# Shaping a nanobody against a response regulatory domain

The target was a response regulatory domain-containing protein from Paracoccaceae.

Target sequence: MEDAGLGADIGTLIIVENFVEADDLRDAFERFHLGPVVHIRSVEHAQAILAETRHRPQLVVLGVTPDADTAQDLLMEQHLRGARILVLNGPPPEVEPLGIAHLSRPYAEDDLNRAIRQLMS

Starting nanobody (VHH), numbered sequentially along the chain: QVQLQESGGGLVQAGGSLRLSCAASERILRFYAVGWFRQAPGREREFLAQILTILGTTYYAESVKDRTTISRDNAKNTVYLEMNNLNADDTGIYFCAATRGPPRYSADGYAYWGQGTQVTVSS

Backbone model:
């Protein structure tokens, strides 16, 4: 039910354009018990959904390349509320902050699993 | 109480390089951005560079972008400024600054400031 997804708890919010990648990510996060998973295709739409709900996802995945200030606003707000952050197309990590991970495309399933374990540790 | 402390200033030969450090008393992820400014005597503080703490995106003033790098080390709670090919116009006090909201690339957008470190470029 579409409305139930918007009114229910969000475990993981995935912000990516590609539906196949989103399905692969959903499968991984569900295996790690990080559901329910909500998939949105833009930062602007994600901001709108979060502004109209009071849900606090425990994990936010950014896999689009928006205006950097817009993306930073969303990620900072969620980070300060306790969410873990995965950035799929960001700068290579030199030193990762606790609760944030970066993963460059293309990535293998093992790379994704390792990033998730790091975020949840 | 937020503290930022700059280090690495001093006397540098023209054509040389500087590497400044800014140590923060709390995790830099609690800031939206960290930036570097400088001030020559009798002038306003000039924006040099900024880094967004989560995304790592960097911004540079046009006048220095070809020879300047801002970076961070989150494990050490430290932000760095490297600048090459120095000249006399680079002489001044260099300040580290941080903000919890969007900074707009100006000093007015930054709420927390270090004491500054003097850089003097000799010919």
């Amino acid at each position: 039910m579409e409305d139930a997804g918007l009114g229910a708890d969000i475990g993981t919010l995935i912000i990516v354009e590609n539906f196949v990648e989103a399905d692969d990510l959903r499968d991984a996060f569900e295996r790690f018990h990080l559901g329910p998973v909500v998939h949105i295709r833009s930062v602007e739409h994600a901001q709108a959904i979060l502004a109209e709900t009071r849900h606090r996802p425990q994990l936010v995945v950014l896999g689009v390349t928006p205006d950097a200030d817009t993306a930073q606003d969303l990620l900072m707000e969620q980070h300060l509320r306790g969410a873990r952050i995965l950035v799929l197309n960001g700068p290579p990590p030199e030193v990762e902050p606790l609760g944030i991970a970066h993963l460059s495309r293309p990535y293998a399933e093992d790379d994704l699993n390792r990033a998730i374990r790091q975020l949840m540790s | 109480q937020v503290q930022l402390q700059e280090s690495g200033g001093g006397l540098v030969q023209a054509g040389g390089s500087l590497r400044l450090s800014c140590a923060a008393s709390e995790r830099i992820l609690r800031f939206y951005a960290v930036g570097w400014f400088r001030q020559a005597p009798g002038r306003e503080r000039e924006f040099l560079a900024q880094i967004l703490t989560i995304l790592g995106t960097t911004y540079y003033a046009e006048s220095v972008k070809d020879r300047t790098t801002i970076s961070r080390d989150n494990a050490k709670n430290t932000v760095y400024l490297e600048m090459n090919n120095l000249n006399a116009d680079d002489t001044g006090i260099y300040f580290c600054a941080a903000t919890r909201g969007p900074p707009r690339y100006s000093a007015d957008g930054y709420a927390y400031w270090g004491q500054g470190t003097q850089v003097t470029v000799s010919s």

Every structure and effect on binding described here was computed rather than measured, so each is at best a plausible guess.

## Across the three CDR loops

Trial 1 made four swaps in the starting nanobody, the initial baseline: Y32M+I54S+P102L+Y105F. Y32 sat in CDR1, I54 in CDR2, and P102 and Y105 in CDR3. What they touched was unknown, because the starting design could not be placed reliably on the target. The combination was predicted to destabilize the complex and was dropped. The variant had no dependable placement either, and no single swap could be blamed.

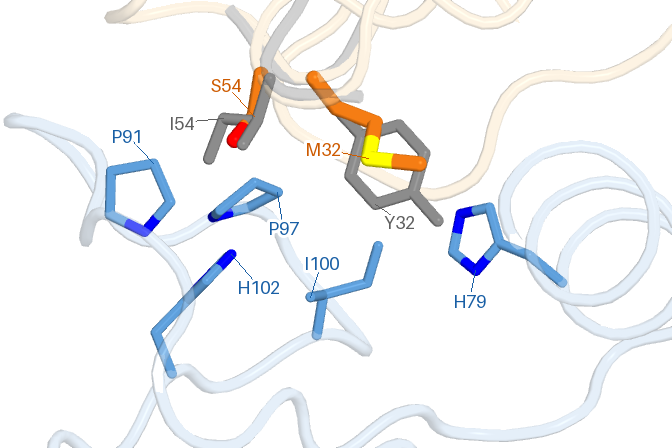
Y32M and I54S near target H79, P91, P97, I100 and H102, with the old binder laid onto the new pose, old side chains in gray, new ones in orange and target residues in blue. Each close-up shows one of several predicted models, with close polar atoms joined by dashes; a bond that most other predictions lack is treated as absent in the text.

Trial 2 tried G101R in CDR3, replacing a flexible glycine of unknown contacts with a long, positively charged arginine. The predicted stability of the complex stayed about the same, and the baseline stood. The binding geometry remained unresolved, so nothing showed whether the new charge had a partner.

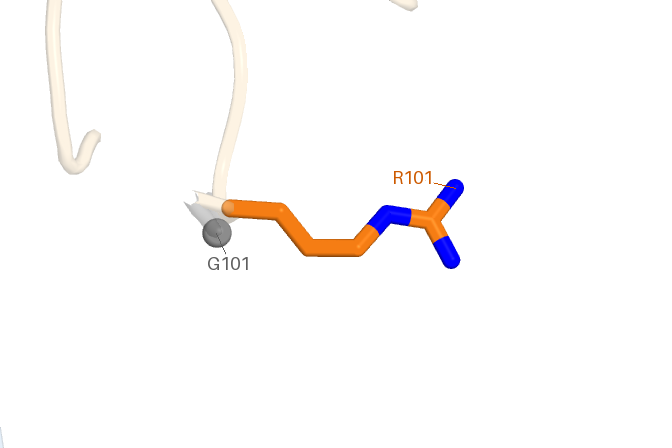
G101R, with no target residue close enough to be drawn.

In trial 3, L29I exchanged a CDR1 leucine, also without known partners, for its isomer. This made no appreciable difference to the modelled stability and was not kept. The pose was still uncertain, but a swap that preserves size and hydrophobicity might be expected to change little.

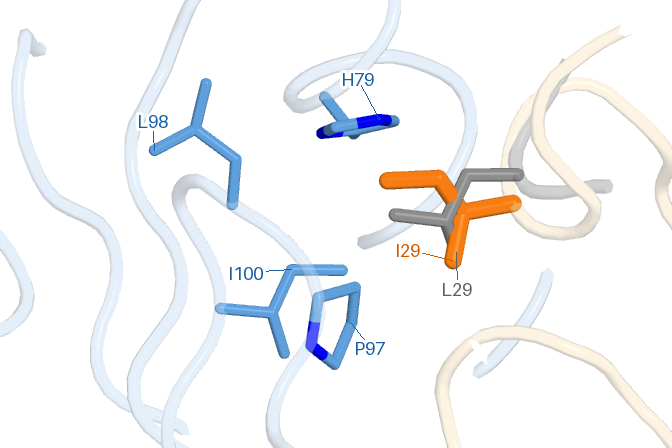
L29I beside target H79, P97, L98 and I100.

Trial 4 changed the CDR1 tyrosine alone, with Y32T trading its ring for a small, branched, polar side chain. The prediction was a less stable complex, so tyrosine stayed. There were no trustworthy contacts to explain this, although the loss of aromatic surface was one possibility.

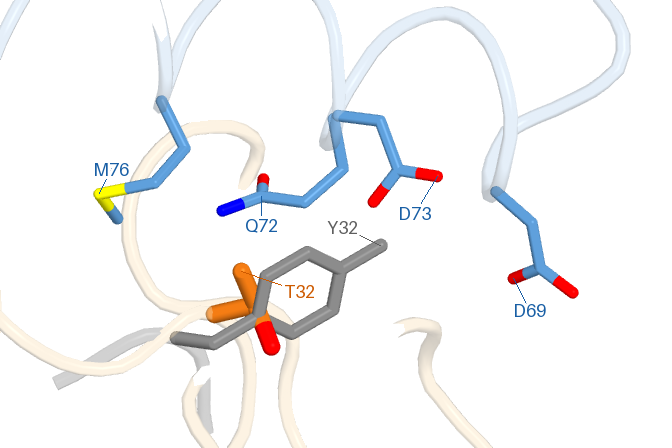
Y32T with target D69, Q72, D73 and M76.

Trial 5, L29I+L55F, paired the earlier CDR1 swap with a phenylalanine in place of a CDR2 leucine whose contacts were unknown. Together they were predicted to destabilize the complex, and neither was retained. Since L29I alone had been neutral, suspicion fell on L55F or on the pairing, but the structure was too uncertain to supply a cause.

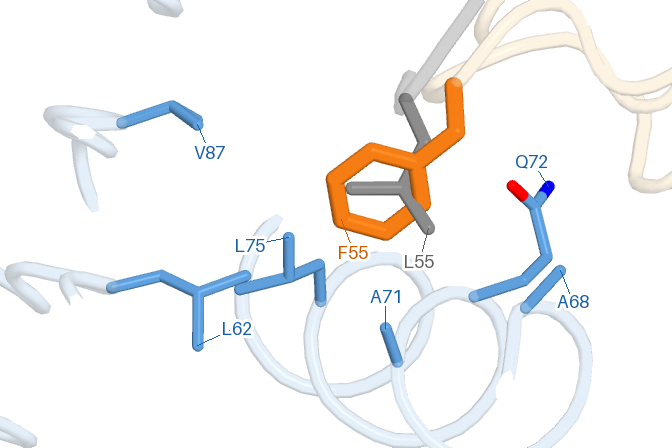
L55F among target L62, A68, A71, Q72, L75 and V87.

Trial 6 applied R27A+I54T, removing a positive charge from CDR1 and making a CDR2 side chain smaller and more polar. Neither old residue had an established partner. The computed complex was destabilized, and the baseline was unchanged. With the nanobody still not reliably placed, the loss could have come from either swap.

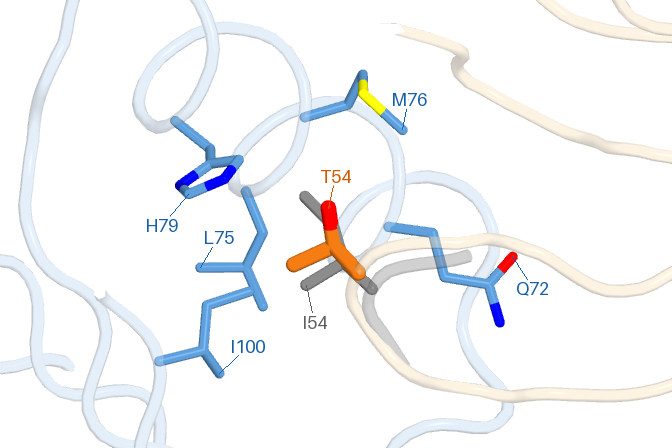
I54T near target Q72, L75, M76, H79 and I100.

In trial 7, Y32R replaced the CDR1 tyrosine with a side chain that was also large, but flexible and positively charged. Arginine was predicted to destabilize the complex and was discarded. No contacts could be assigned, though the result suggested that length and charge were no substitute for the ring.

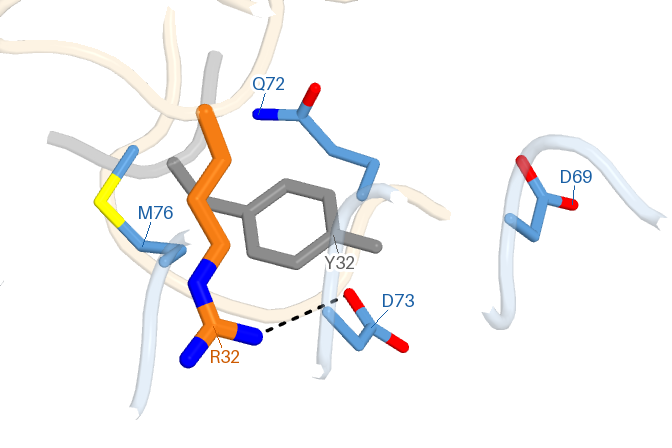
Y32R alongside target D69, Q72, D73 and M76.

Trial 8 combined three CDR2 swaps with one in CDR3, T53I+I54P+Y59F+Y105I, all at positions with undefined contacts. Predicted stability fell, and the set was left behind. This variant also lacked a credible pose. The swaps removed several hydroxyl groups, and proline restricts the backbone and cannot donate a backbone hydrogen bond, so there were several possible causes.

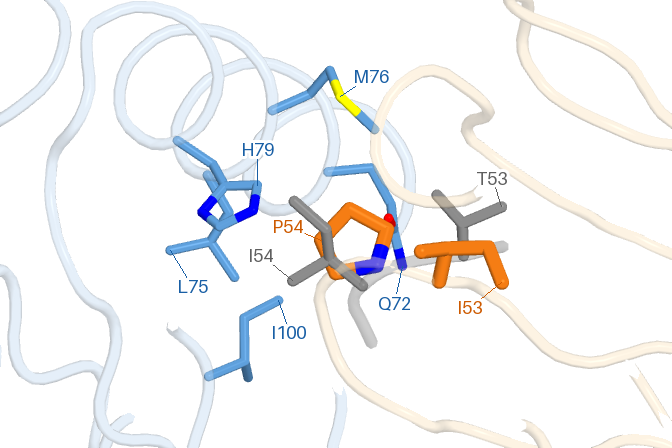
I54P and T53I with target Q72, L75, M76, H79 and I100.

Trial 9 tested Y32W, exchanging the same CDR1 tyrosine, its partners still unknown, for the larger fused rings of tryptophan. The swap was predicted to stabilize the complex greatly, and this design became the baseline.

The nanobody now took up a well-defined position. W32 lay against target D69, Q72, D73 and M76 on a helical face, and its backbone formed a hydrogen bond to target Q72. A broad, rigid indole can cover both a methionine and the carbon portions of polar side chains. It probably provided an anchor that tyrosine offered only in part, and that threonine and arginine were still less suited to provide.

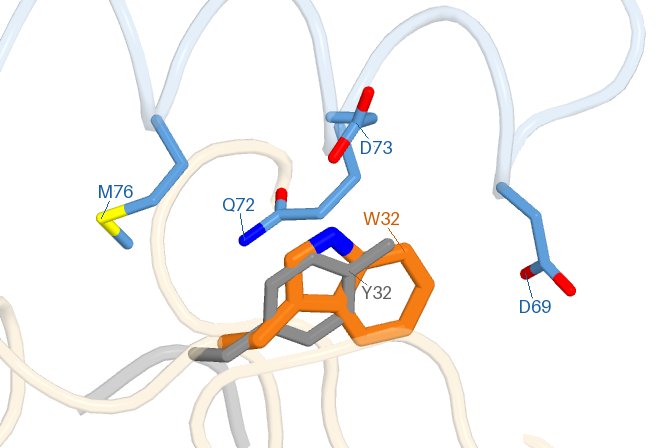
Y32W shown with target D69, Q72, D73 and M76.

## CDR3 and CDR1 along the target's helical face

Trial 10 introduced P102N in CDR3, where the proline had only grazed target D73. A more stable complex was predicted, and the swap was carried forward. N102 formed a hydrogen bond to target D69. Unlike proline, asparagine can donate hydrogen bonds, which plausibly suited this acidic patch. Greater freedom in the loop backbone may also have helped.

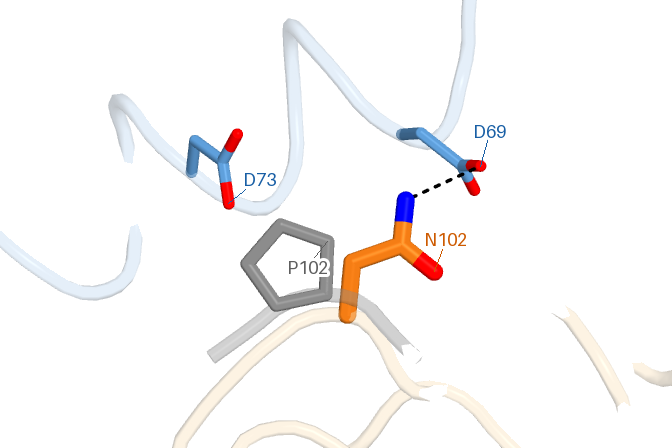
P102N near target D69 and D73.

In trial 11, L29S shortened a CDR1 leucine that had rested against target H79, P97 and I100. Serine was predicted to stabilize the complex and joined the baseline.

S29 stayed in contact with target H79 and made a hydrogen bond to it, while the nanobody's framework residue N74 gained a hydrogen bond to the backbone of target V95. The smaller residue may have let this edge of the nanobody settle closer. That would fit the neutral result for the bulkier isoleucine, although L29I had been tested before W32 was present.

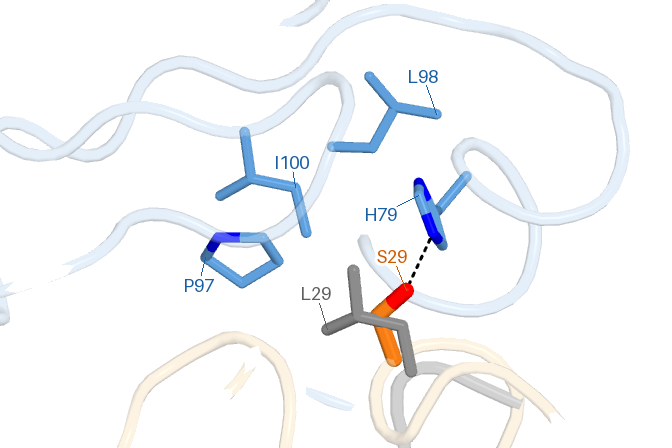
L29S beside target H79, P97, L98 and I100.

Trial 12 repeated G101R on the current baseline, in which the CDR3 glycine had no lasting contact with the target. The complex was predicted to be neither stabilized nor destabilized to any real degree, so glycine remained. Arginine found no consistent partner either. A positive charge probably gains little from a target's acidic patch unless it is positioned to reach it.

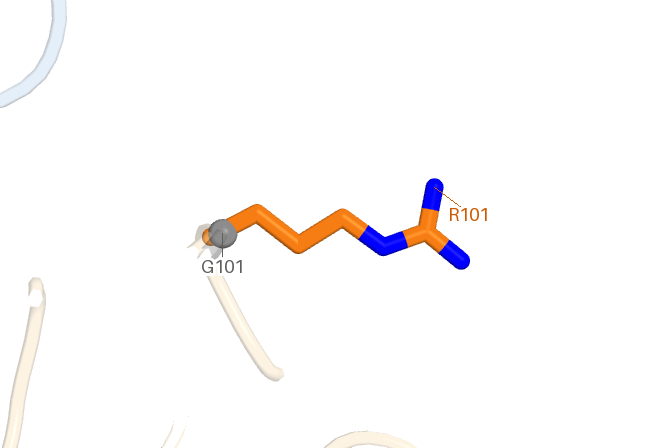
G101R, with no target residue near enough to appear.

Trial 13 bundled three CDR1 swaps with that CDR3 swap: R30N+F31L+A33G+G101R. R30 had leaned on target L80, F31 had just brushed target M76, and neither A33 nor G101 had held a persistent contact. The group was predicted to stabilize the complex, and all four swaps entered the baseline.

N30 kept the contact with target L80 and added a hydrogen bond to target H79. L31 still only skimmed target M76, while G33 and R101 remained unengaged. Elsewhere, S29 gave up target H79 and lay against target P97. In CDR2, T57 met target A68 and Y59 formed a hydrogen bond to target D69.

Asparagine thus took over the histidine from its neighbor, and the more distant changes suggested a small adjustment of the whole interface. G101R alone had done little, which pointed toward the CDR1 swaps, but their separate contributions were unknown.

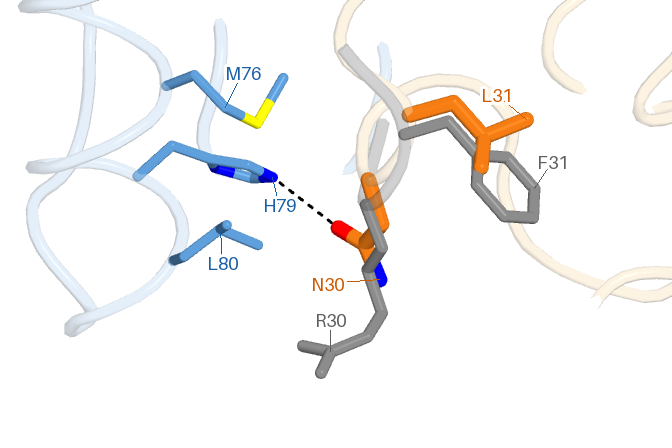
R30N and F31L with target M76, H79 and L80.

Trial 14 made Y105D in CDR3, putting an acid in place of a tyrosine that had only marginal contact with target D69. Predicted stability was essentially unchanged, and the swap was not adopted. D105 had no sustained contact with the target. Presumably there was little packing to lose, and the aspartate stayed far enough from target D69 to avoid much repulsion.

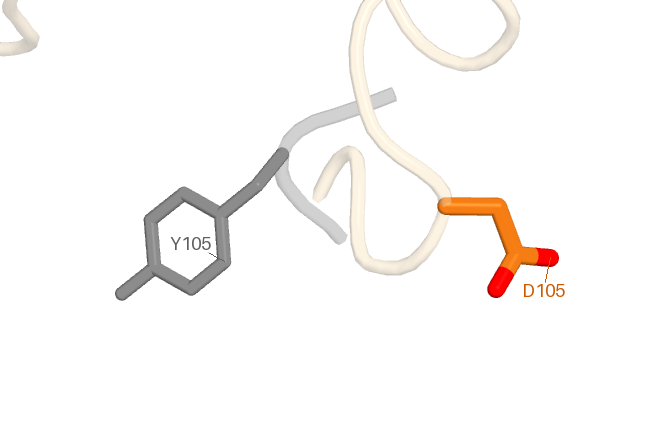
Y105D, with the old binder laid onto the new pose and no target residue close enough to be drawn.

## CDR1 and CDR2 around target Q72

Trial 15 restored the original CDR1 residue with W32Y. The tryptophan had been lying against target D69, Q72 and M76, with hydrogen bonds from its side chain to target D73 and from its backbone to target Q72. The reversal was predicted to destabilize the complex severely, so W32 stayed.

Y32 still touched target Q72, D73 and M76, preserved those hydrogen bonds, and even added one to the backbone of target D69. Losses appeared in CDR2, however: L52 parted from target A68, T53 lost its hydrogen bond to target Q72, and L55 no longer reached target V87. Tryptophan's larger surface seemed to hold the nanobody in an orientation that also seated the neighboring loop, something that local hydrogen bonds alone would not have revealed.

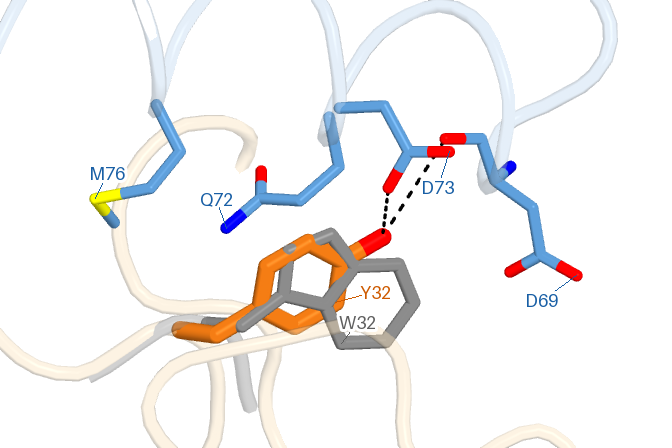
W32Y with target D69, Q72, D73 and M76.

Trial 16 paired a CDR2 swap with one in CDR3, L55Y+P103S. L55 had nestled among target A68, A71, Q72, L75 and V87, its backbone hydrogen-bonded to target Q72, whereas P103 had no regular partner. The pair was predicted to stabilize the complex and was kept.

Y55 contacted target L62, A68, A71, L75, V87 and N89, with backbone hydrogen bonds to target Q72 and N89. The backbone of I54 also gained a hydrogen bond to target Q72. In CDR3, N102 moved its hydrogen bond from target D69 to D73, and R104 formed a salt bridge with target D69, which lost its bond to the nanobody's Y59.

Tyrosine may have filled the largely hydrophobic space between the target's helix and strands more fully, while losing the proline may have freed CDR3 to present R104. Neither swap was tested alone. Ring size was also an incomplete explanation, since L55F had been part of an unfavorable pair on the starting design. Any benefit might therefore depend on the hydroxyl or on the swaps accumulated since.

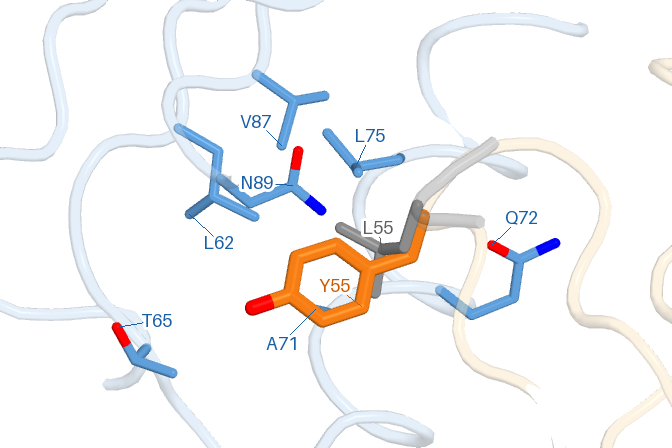
L55Y among target L62, T65, A71, Q72, L75, V87 and N89.

## The whole interface

The best design came from trial 16 and carried L29S+R30N+F31L+Y32W+A33G+L55Y+G101R+P102N+P103S. Its interface was modelled with confidence, and its complex was predicted to be far more stable than that of the starting nanobody.

Final sequence: QVQLQESGGGLVQAGGSLRLSCAASERISNLWGVGWFRQAPGREREFLAQILTIYGTTYYAESVKDRTTISRDNAKNTVYLEMNNLNADDTGIYFCAATRRNSRYSADGYAYWGQGTQVTVSS

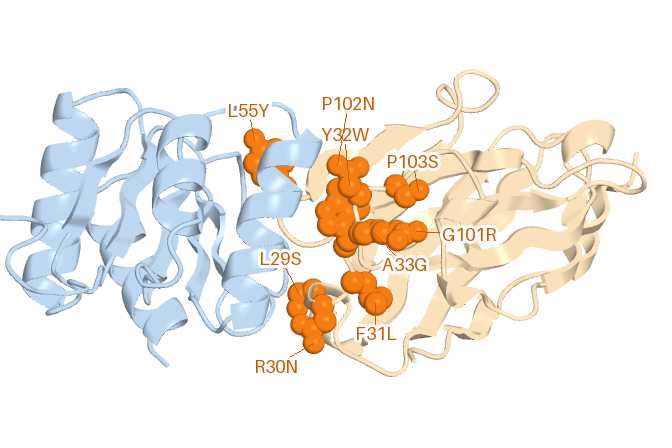
The whole final complex, with the target in pale blue, the binder in pale orange and the side chains that differ from the start as orange spheres.

Above all, the predictions favored tryptophan at binder position 32, spread over target D69, Q72 and M76 and hydrogen-bonded to target D73. Both adding and removing it had large effects. Beside it, the favored CDR2 combined nonpolar bulk with hydrogen bonds to target Q72 from T53 and the loop's backbone. I54 covered target L75, M76, H79 and I100 and bonded through its backbone to target H102, while Y55 reached toward target L62 and V87. The preferences at 54 and 55 rested on combined swaps and were less certain.

Around this core, the predictions favored compact polar side chains: serine at 29 near target P97, asparagine at 30 for target H79, and asparagine at 102, accompanied by R104, for the acidic target pair D69 and D73. The framework took part too, with N74 and A75 meeting the target loop at V95.

The predictions argued against tyrosine, threonine or arginine in place of W32 and, more tentatively, against serine, threonine or proline in place of I54. They offered no reward for simply adding a charge where it found no partner, as at binder positions 101 and 105.